Mutating a nanobody against a PIN domain protein

The target was a PIN domain-containing protein from Acidobacteriota.

Target sequence: MRTLAFWDTSALVPLCVRQGATPRAIALHKIHDAAVWWAAPVEIASALARLVRMKQLDSSDWSKARKLAKRLADSWSVIQPSNALRAKATQLVERYDLRAADSFQLAAALEWCEDAPQGRVFLTTDRKLREAALLSGFDAKPL

Starting nanobody, numbered sequentially: EVQLVESGGGLVQAGGSLRLSCVASGIDDFSFATAWYRQPPGNERDWVATIRFDIISYADSVKGRFTVSRDNAKNTLYLQMNSLEPEDTATYYCWDMVDDIWGQGTLVTVSS

A model of the two together, with the target as the first chain:
Amino acid sequence: MRTLAFWDTSALVPLCVRQGATPRAIALHKIHDAAVWWAAPVEIASALARLVRMKQLDSSDWSKARKLAKRLADSWSVIQPSNALRAKATQLVERYDLRAADSFQLAAALEWCEDAPQGRVFLTTDRKLREAALLSGFDAKPL
Amino acid sequence: EVQLVESGGGLVQAGGSLRLSCVASGIDDFSFATAWYRQPPGNERDWVATIRFDIISYADSVKGRFTVSRDNAKNTLYLQMNSLEPEDTATYYCWDMVDDIWGQGTLVTVSS
Repeated sequence: MRTLAFWDTSALVPLCVRQGATPRAIALHKIHDAAVWWAAPVEIASALARLVRMKQLDSSDWSKARKLAKRLADSWSVIQPSNALRAKATQLVERYDLRAADSFQLAAALEWCEDAPQGRVFLTTDRKLREAALLSGFDAKPL
Repeated sequence: EVQLVESGGGLVQAGGSLRLSCVASGIDDFSFATAWYRQPPGNERDWVATIRFDIISYADSVKGRFTVSRDNAKNTLYLQMNSLEPEDTATYYCWDMVDDIWGQGTLVTVSS
């Protein structure tokens, strides 16, 4: 039986590119469908392009990774932007000293769970974002 | 164009073994995300095993009895099935997740 979890973009990239987090991400993907922030496709594209620039991903694997990301996205529950979500992200930036992109991830997760995060799973490879998710009340599993 | 062809199915006695093959054409190698599924008669397709990059995962019902392996030189994915049970009777499919392509299937029948 699969349950829905919130997947920060850093947790999605290991599903498309072999990284250190890939074994854990695949194991979690077996049991958790994904709720994602609206910008996740753009953030994934940015991450893949950066890996290519850093010569950590060749053009053949880049093409495969892009296709796989698109394929995975067919099953995502996408949290849409709103003024209320943006205001929440602004507060989270200040409260937890997060980068703007990370504050949007956490704000989207809080919107997804309707501000009732207890028992709801949050997935990220970013330690600072994971700590903020834990403090917000999520079950923030490490990757 | 990517095409997947399964083979190796047949009739086998309970406790026996079979090795299924999935041969890919139209690519230089298998994608880094390929899976085996099975469809028992009159039922939905069930996940059997997945290979992603170098990582293999198995359904609980087949773990310890089935083994996935890959021969890159032959562009072939294998499913070694040991200790077969009548409940393993199904049409077995391989699936390329990257290009979303299914093979046509190979029938495995396990008699008691």

None of these binders was made or tested; all structures and binding effects are predictions.

The first variant, F32W, changed the binder's Phe32 in CDR1, which lay against target Lys64 and Leu68. Predicted affinity turned out higher. Tryptophan kept both contacts and added Asp61 and Ala65, its larger ring probably covering more of that target helix. This variant became the parent sequence.

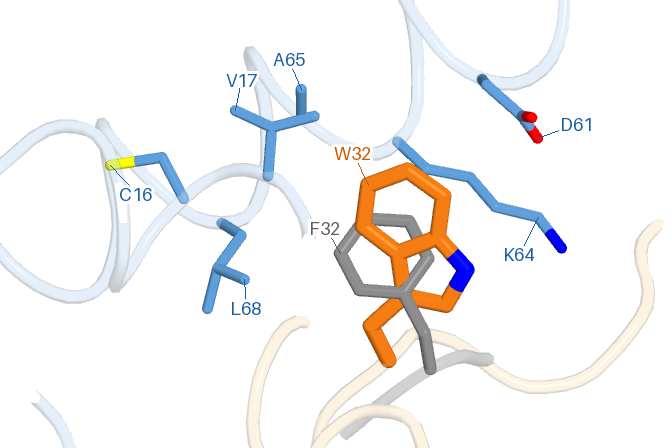
F32W near target Asp61, Lys64, Ala65 and Leu68, with the old side chain gray, the new one orange and target residues blue. Each close-up shows one of several predicted models, with close polar atoms joined by dashes; the discussion ignores those that don't recur across predictions.

R52W replaced Arg52 in CDR2, which touched target Ile26 and hydrogen-bonded to His29. Modelled affinity hardly moved. Tryptophan contacted Leu15, Ile26, His29 and Leu72 and hydrogen-bonded to the Leu15 backbone, but the binder's Trp32 and Phe53 left target Leu68. Gains and losses apparently cancelled, and arginine stayed.

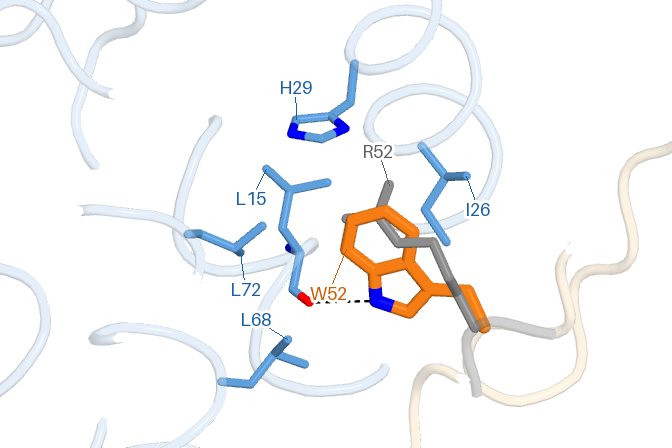
R52W with target Leu15, Ile26, His29 and Leu72.

S57E altered Ser57 in CDR2, a hydrogen-bond partner of target Lys30. The variant showed reduced predicted binding. Glutamate formed a salt bridge with Lys30, so the contacts alone did not explain the decline; perhaps its long, flexible side chain was costly to hold in place.

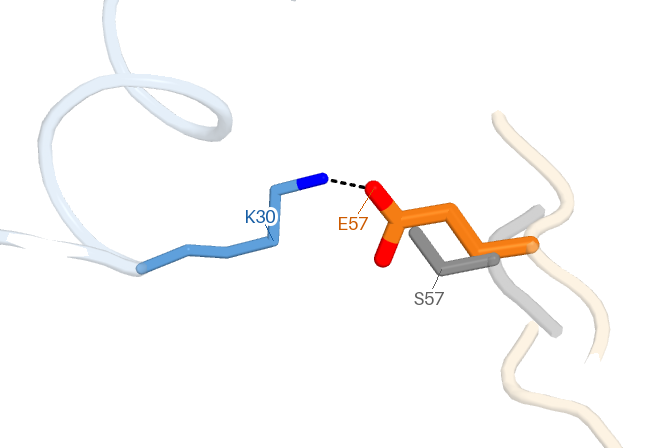
S57E with target Lys30.

S57K exchanged the same serine, beside target Lys30, for lysine. The prediction was a large setback. Lysine touched Ile26 instead of Lys30, and three binder residues lost contact with target Leu68. Repulsion between the two lysines plausibly shifted the interface.

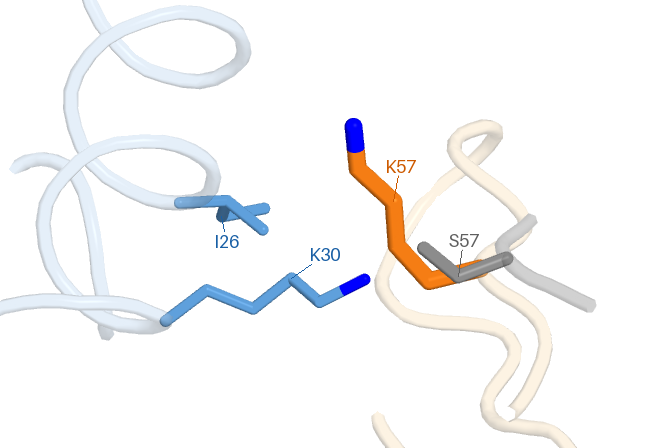
S57K with target Ile26 and Lys30.

F53A removed the ring of Phe53 in CDR2, which rested on target Leu15, Cys16, Val17, Arg18, Thr22 and Leu68. Binding was expected to be greatly diminished. No reliable bound arrangement emerged, suggesting that the ring was an anchor that a methyl group could not replace.

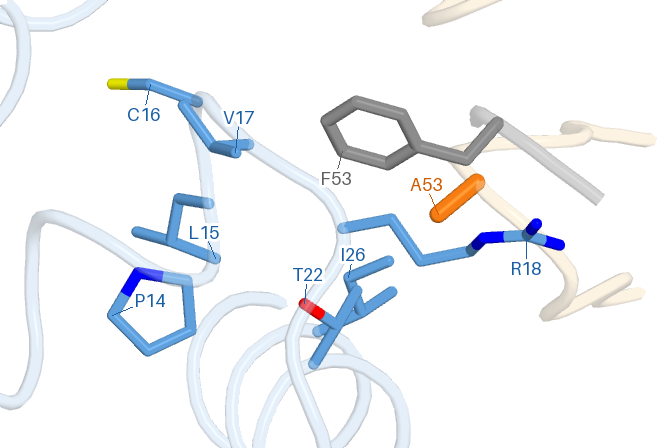
F53A with target Leu15, Cys16, Val17, Arg18 and Thr22.

D54W replaced Asp54 in CDR2, which formed a salt bridge with target Arg18. Computed affinity turned out far lower. The complex could not be modelled with confidence, and either the lost charge or the added bulk might have been responsible.

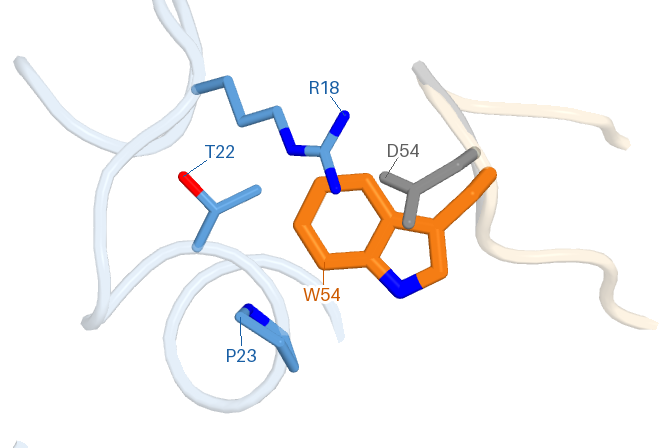
D54W with target Arg18, Thr22 and Pro23.

S57D put aspartate in place of the serine that hydrogen-bonded to target Lys30. Predicted affinity moved upward. Aspartate made a salt bridge with Lys30, and the binder's Ile55 regained a contact with target Thr22 that had lapsed with F32W. Since glutamate had offered the same charge, the shorter side chain probably made the difference. The parent sequence now carried F32W/S57D.

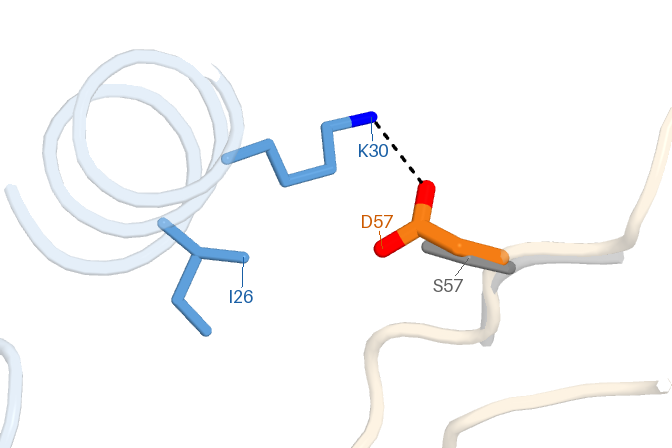
S57D with target Ile26 and Lys30.

D100H changed Asp100 in CDR3, which lay against target Arg71 in a salt bridge. This variant showed sharply reduced binding in the model. Its position on the target was uncertain, perhaps because histidine offered the arginine no negative charge.

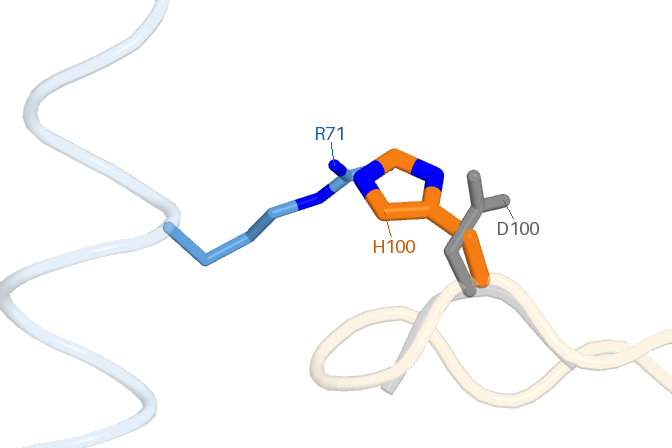
D100H, overlaid on the parent's pose, with target Arg71.

F53M substituted methionine for the ring contacting target Leu15 through Arg18, Thr22 and Leu68. The computed result was a major setback. Methionine kept the first stretch and gained a backbone hydrogen bond with Arg18, but missed Thr22 and Leu68. The binder's Asp54 also lost its salt bridge. A flexible chain seemed a poor substitute for a broad, rigid ring.

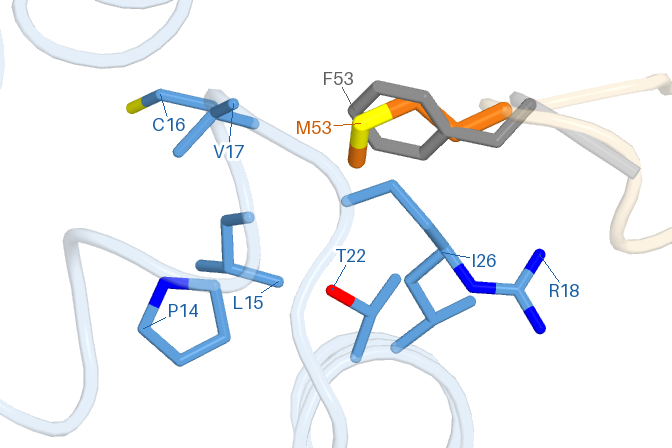
F53M with target Leu15, Cys16, Val17, Arg18 and Thr22.

R52Y placed tyrosine where arginine met target Ile26 and His29. The model expected essentially unaltered binding. Tyrosine touched Ile26 and Leu68 and hydrogen-bonded to the Leu15 backbone, while the binder's Asp29 lost its salt bridge with target Lys64. This looked like another even trade, and the parent sequence stood.

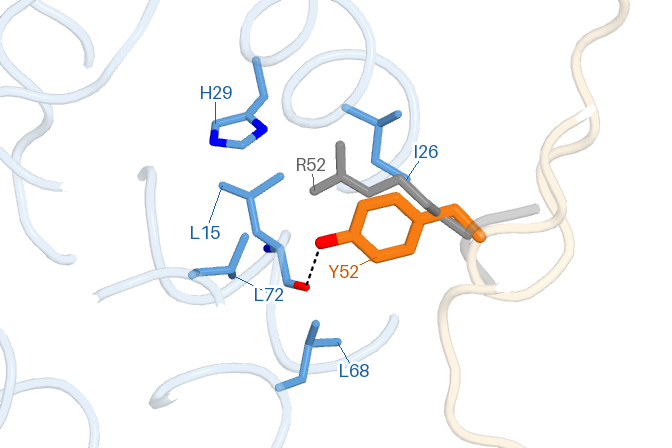
R52Y with target Leu15, Ile26, His29 and Leu68.

R52I swapped that arginine, with its contacts to target Ile26 and His29, for isoleucine. Predicted affinity turned out lower. Only the Ile26 contact remained, and binder Asp29 again parted from target Lys64. Arginine, tryptophan and tyrosine can all reach far and donate a hydrogen bond, which may be what isoleucine lacked.

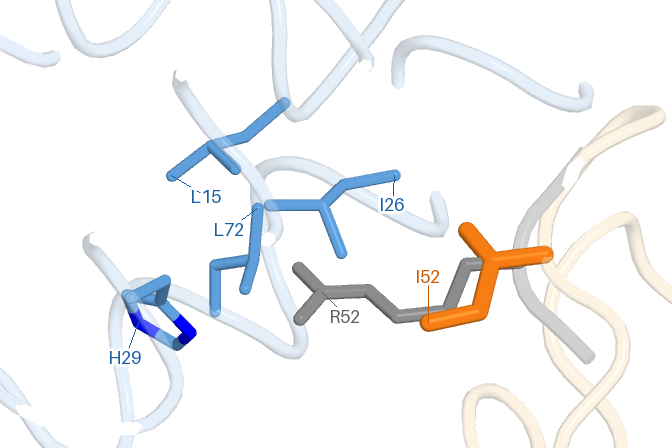
R52I with target Leu15, Ile26, His29 and Leu72.

W32Y replaced the tryptophan covering target Asp61, Lys64, Ala65 and Leu68. Modelled affinity fell steeply. Tyrosine hydrogen-bonded to Asp61 and still touched Lys64, but left Ala65 and Leu68. Both phenylalanine and tryptophan had reached Leu68, so the hydroxyl may have drawn the ring away from useful nonpolar contact.

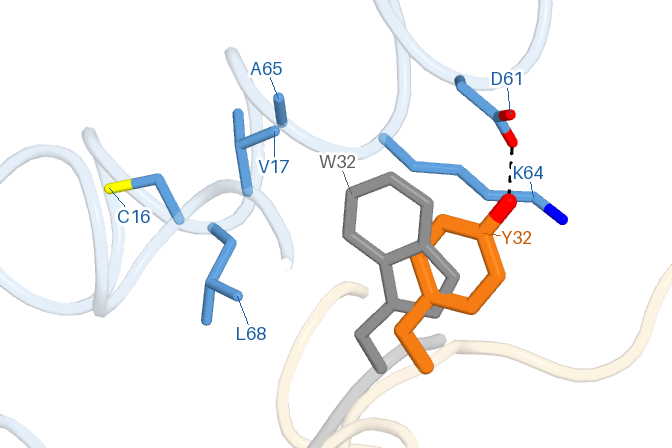
W32Y with target Asp61, Lys64, Ala65 and Leu68.

D100I made the binder's charged partner for target Arg71 nonpolar. The variant showed much weaker predicted binding. Isoleucine still touched Arg71, but the salt bridge was gone, as was the backbone hydrogen bond between binder Met97 and that arginine. The binder's Trp32 and Phe53 also left target Leu68. As with histidine, the missing charge was the likely cause.

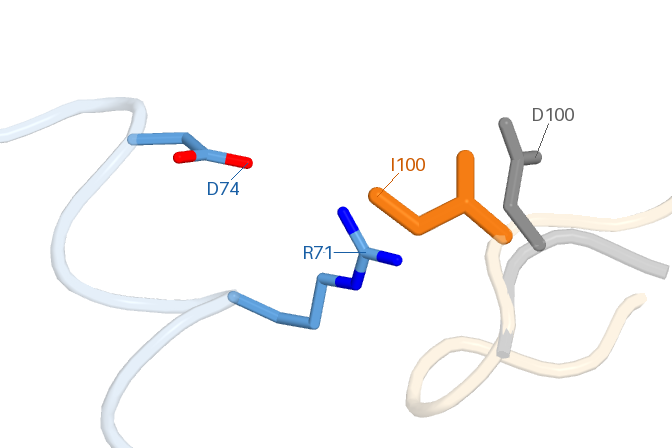
D100I with target Arg71 and Asp74.

F30Y added a hydroxyl to Phe30 in CDR1, which only grazed target Lys64. The modelled outcome was a setback. A backbone hydrogen bond with Lys64 appeared, but binder Trp32 lost target Leu68, hinting that the loop had shifted.

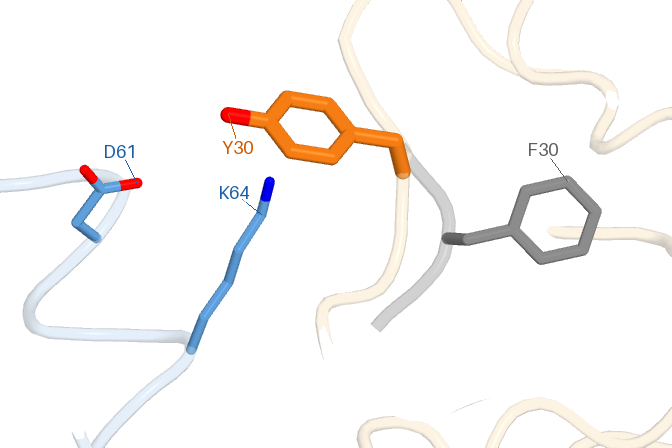
F30Y with target Asp61 and Lys64.

D54N converted the aspartate paired with target Arg18 into a neutral amide. Binding was expected to be diminished. Asparagine made no lasting target contact, and binder Trp32 lost target Leu68, although binder Phe53 gained a backbone hydrogen bond with Arg18. With size nearly unchanged, this pointed to the charge; tryptophan's bulk had probably added a further penalty.

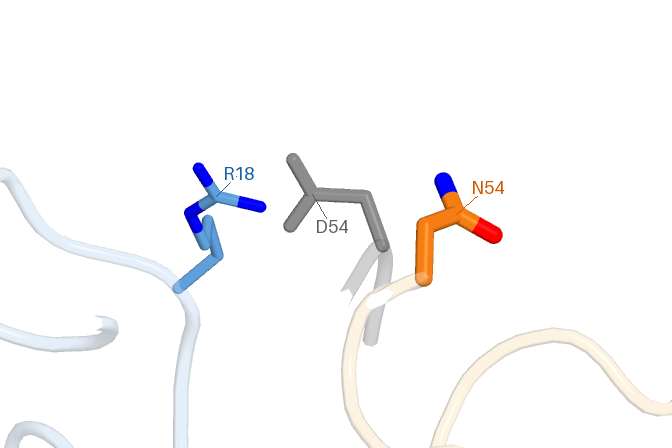
D54N with target Arg18.

F53L put leucine in place of the ring that spanned target Leu15 through Arg18, Thr22 and Leu68. Computed affinity turned out much lower. Leucine kept all but Leu68 and added a backbone hydrogen bond with Arg18, yet the binder's Asp29, Trp32 and Ile55 each lost a contact. Hydrophobicity alone appeared insufficient without the ring's size and shape.

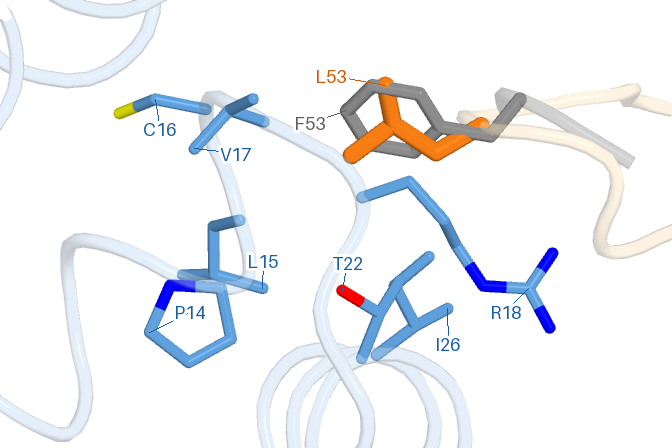
F53L with target Leu15, Cys16, Val17, Arg18 and Thr22.

F30N exchanged the phenylalanine at the edge of target Lys64 for asparagine. Predicted affinity moved downward. The backbone hydrogen bond with Lys64 appeared again, while binder Trp32 and Phe53 lost target Leu68. Both replacements were more polar than phenylalanine, which may have helped position CDR1 despite scarcely meeting the target.

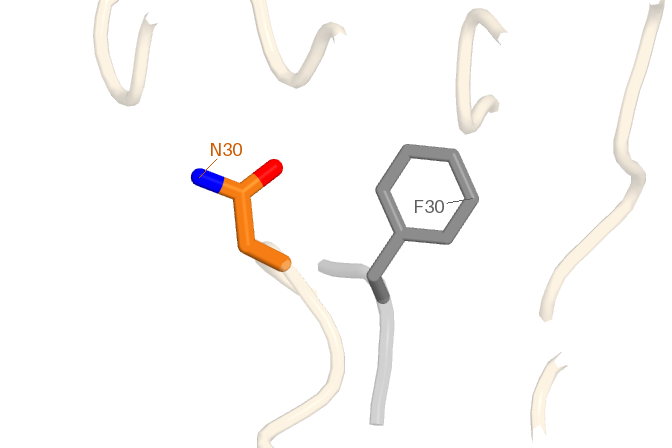
F30N, with no target residue near enough to be drawn.

The best design overall was F32W/S57D, which had a confidently modelled interface and was predicted to bind far better than the starting nanobody.

Final sequence: EVQLVESGGGLVQAGGSLRLSCVASGIDDFSWATAWYRQPPGNERDWVATIRFDIIDYADSVKGRFTVSRDNAKNTLYLQMNSLEPEDTATYYCWDMVDDIWGQGTLVTVSS

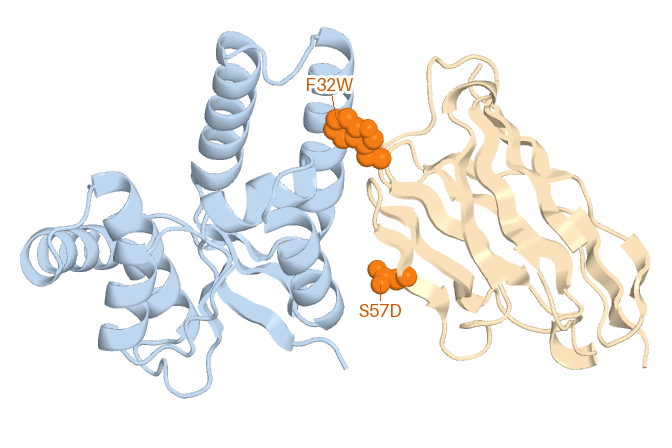
The final complex, with the target pale blue, the binder pale orange and the mutated side chains as orange spheres.

The predictions favored two aromatic anchors on the binder: tryptophan at 32, against the target helix from Asp61 to Leu68, and phenylalanine at 53, against Leu15 through Arg18, Thr22 and Leu68. Position 52 accepted a long hydrogen-bond donor, whether arginine, tryptophan or tyrosine, and position 30 did best as phenylalanine.

Around these, the model favored aspartates facing the target's positive charges: binder 54 with Arg18, 57 with Lys30, and 100 with Arg71. The binder's Asp29 and Asp99 likewise paired with target Lys64 and Lys67, though neither was varied.

The predictions argued against nonaromatic residues at 53, tyrosine at 32, isoleucine at 52, glutamate or lysine at 57, and removing the charge at 54 or 100. Many weaker variants also lost contact with target Leu68, and a new hydrogen bond did not by itself improve predicted binding.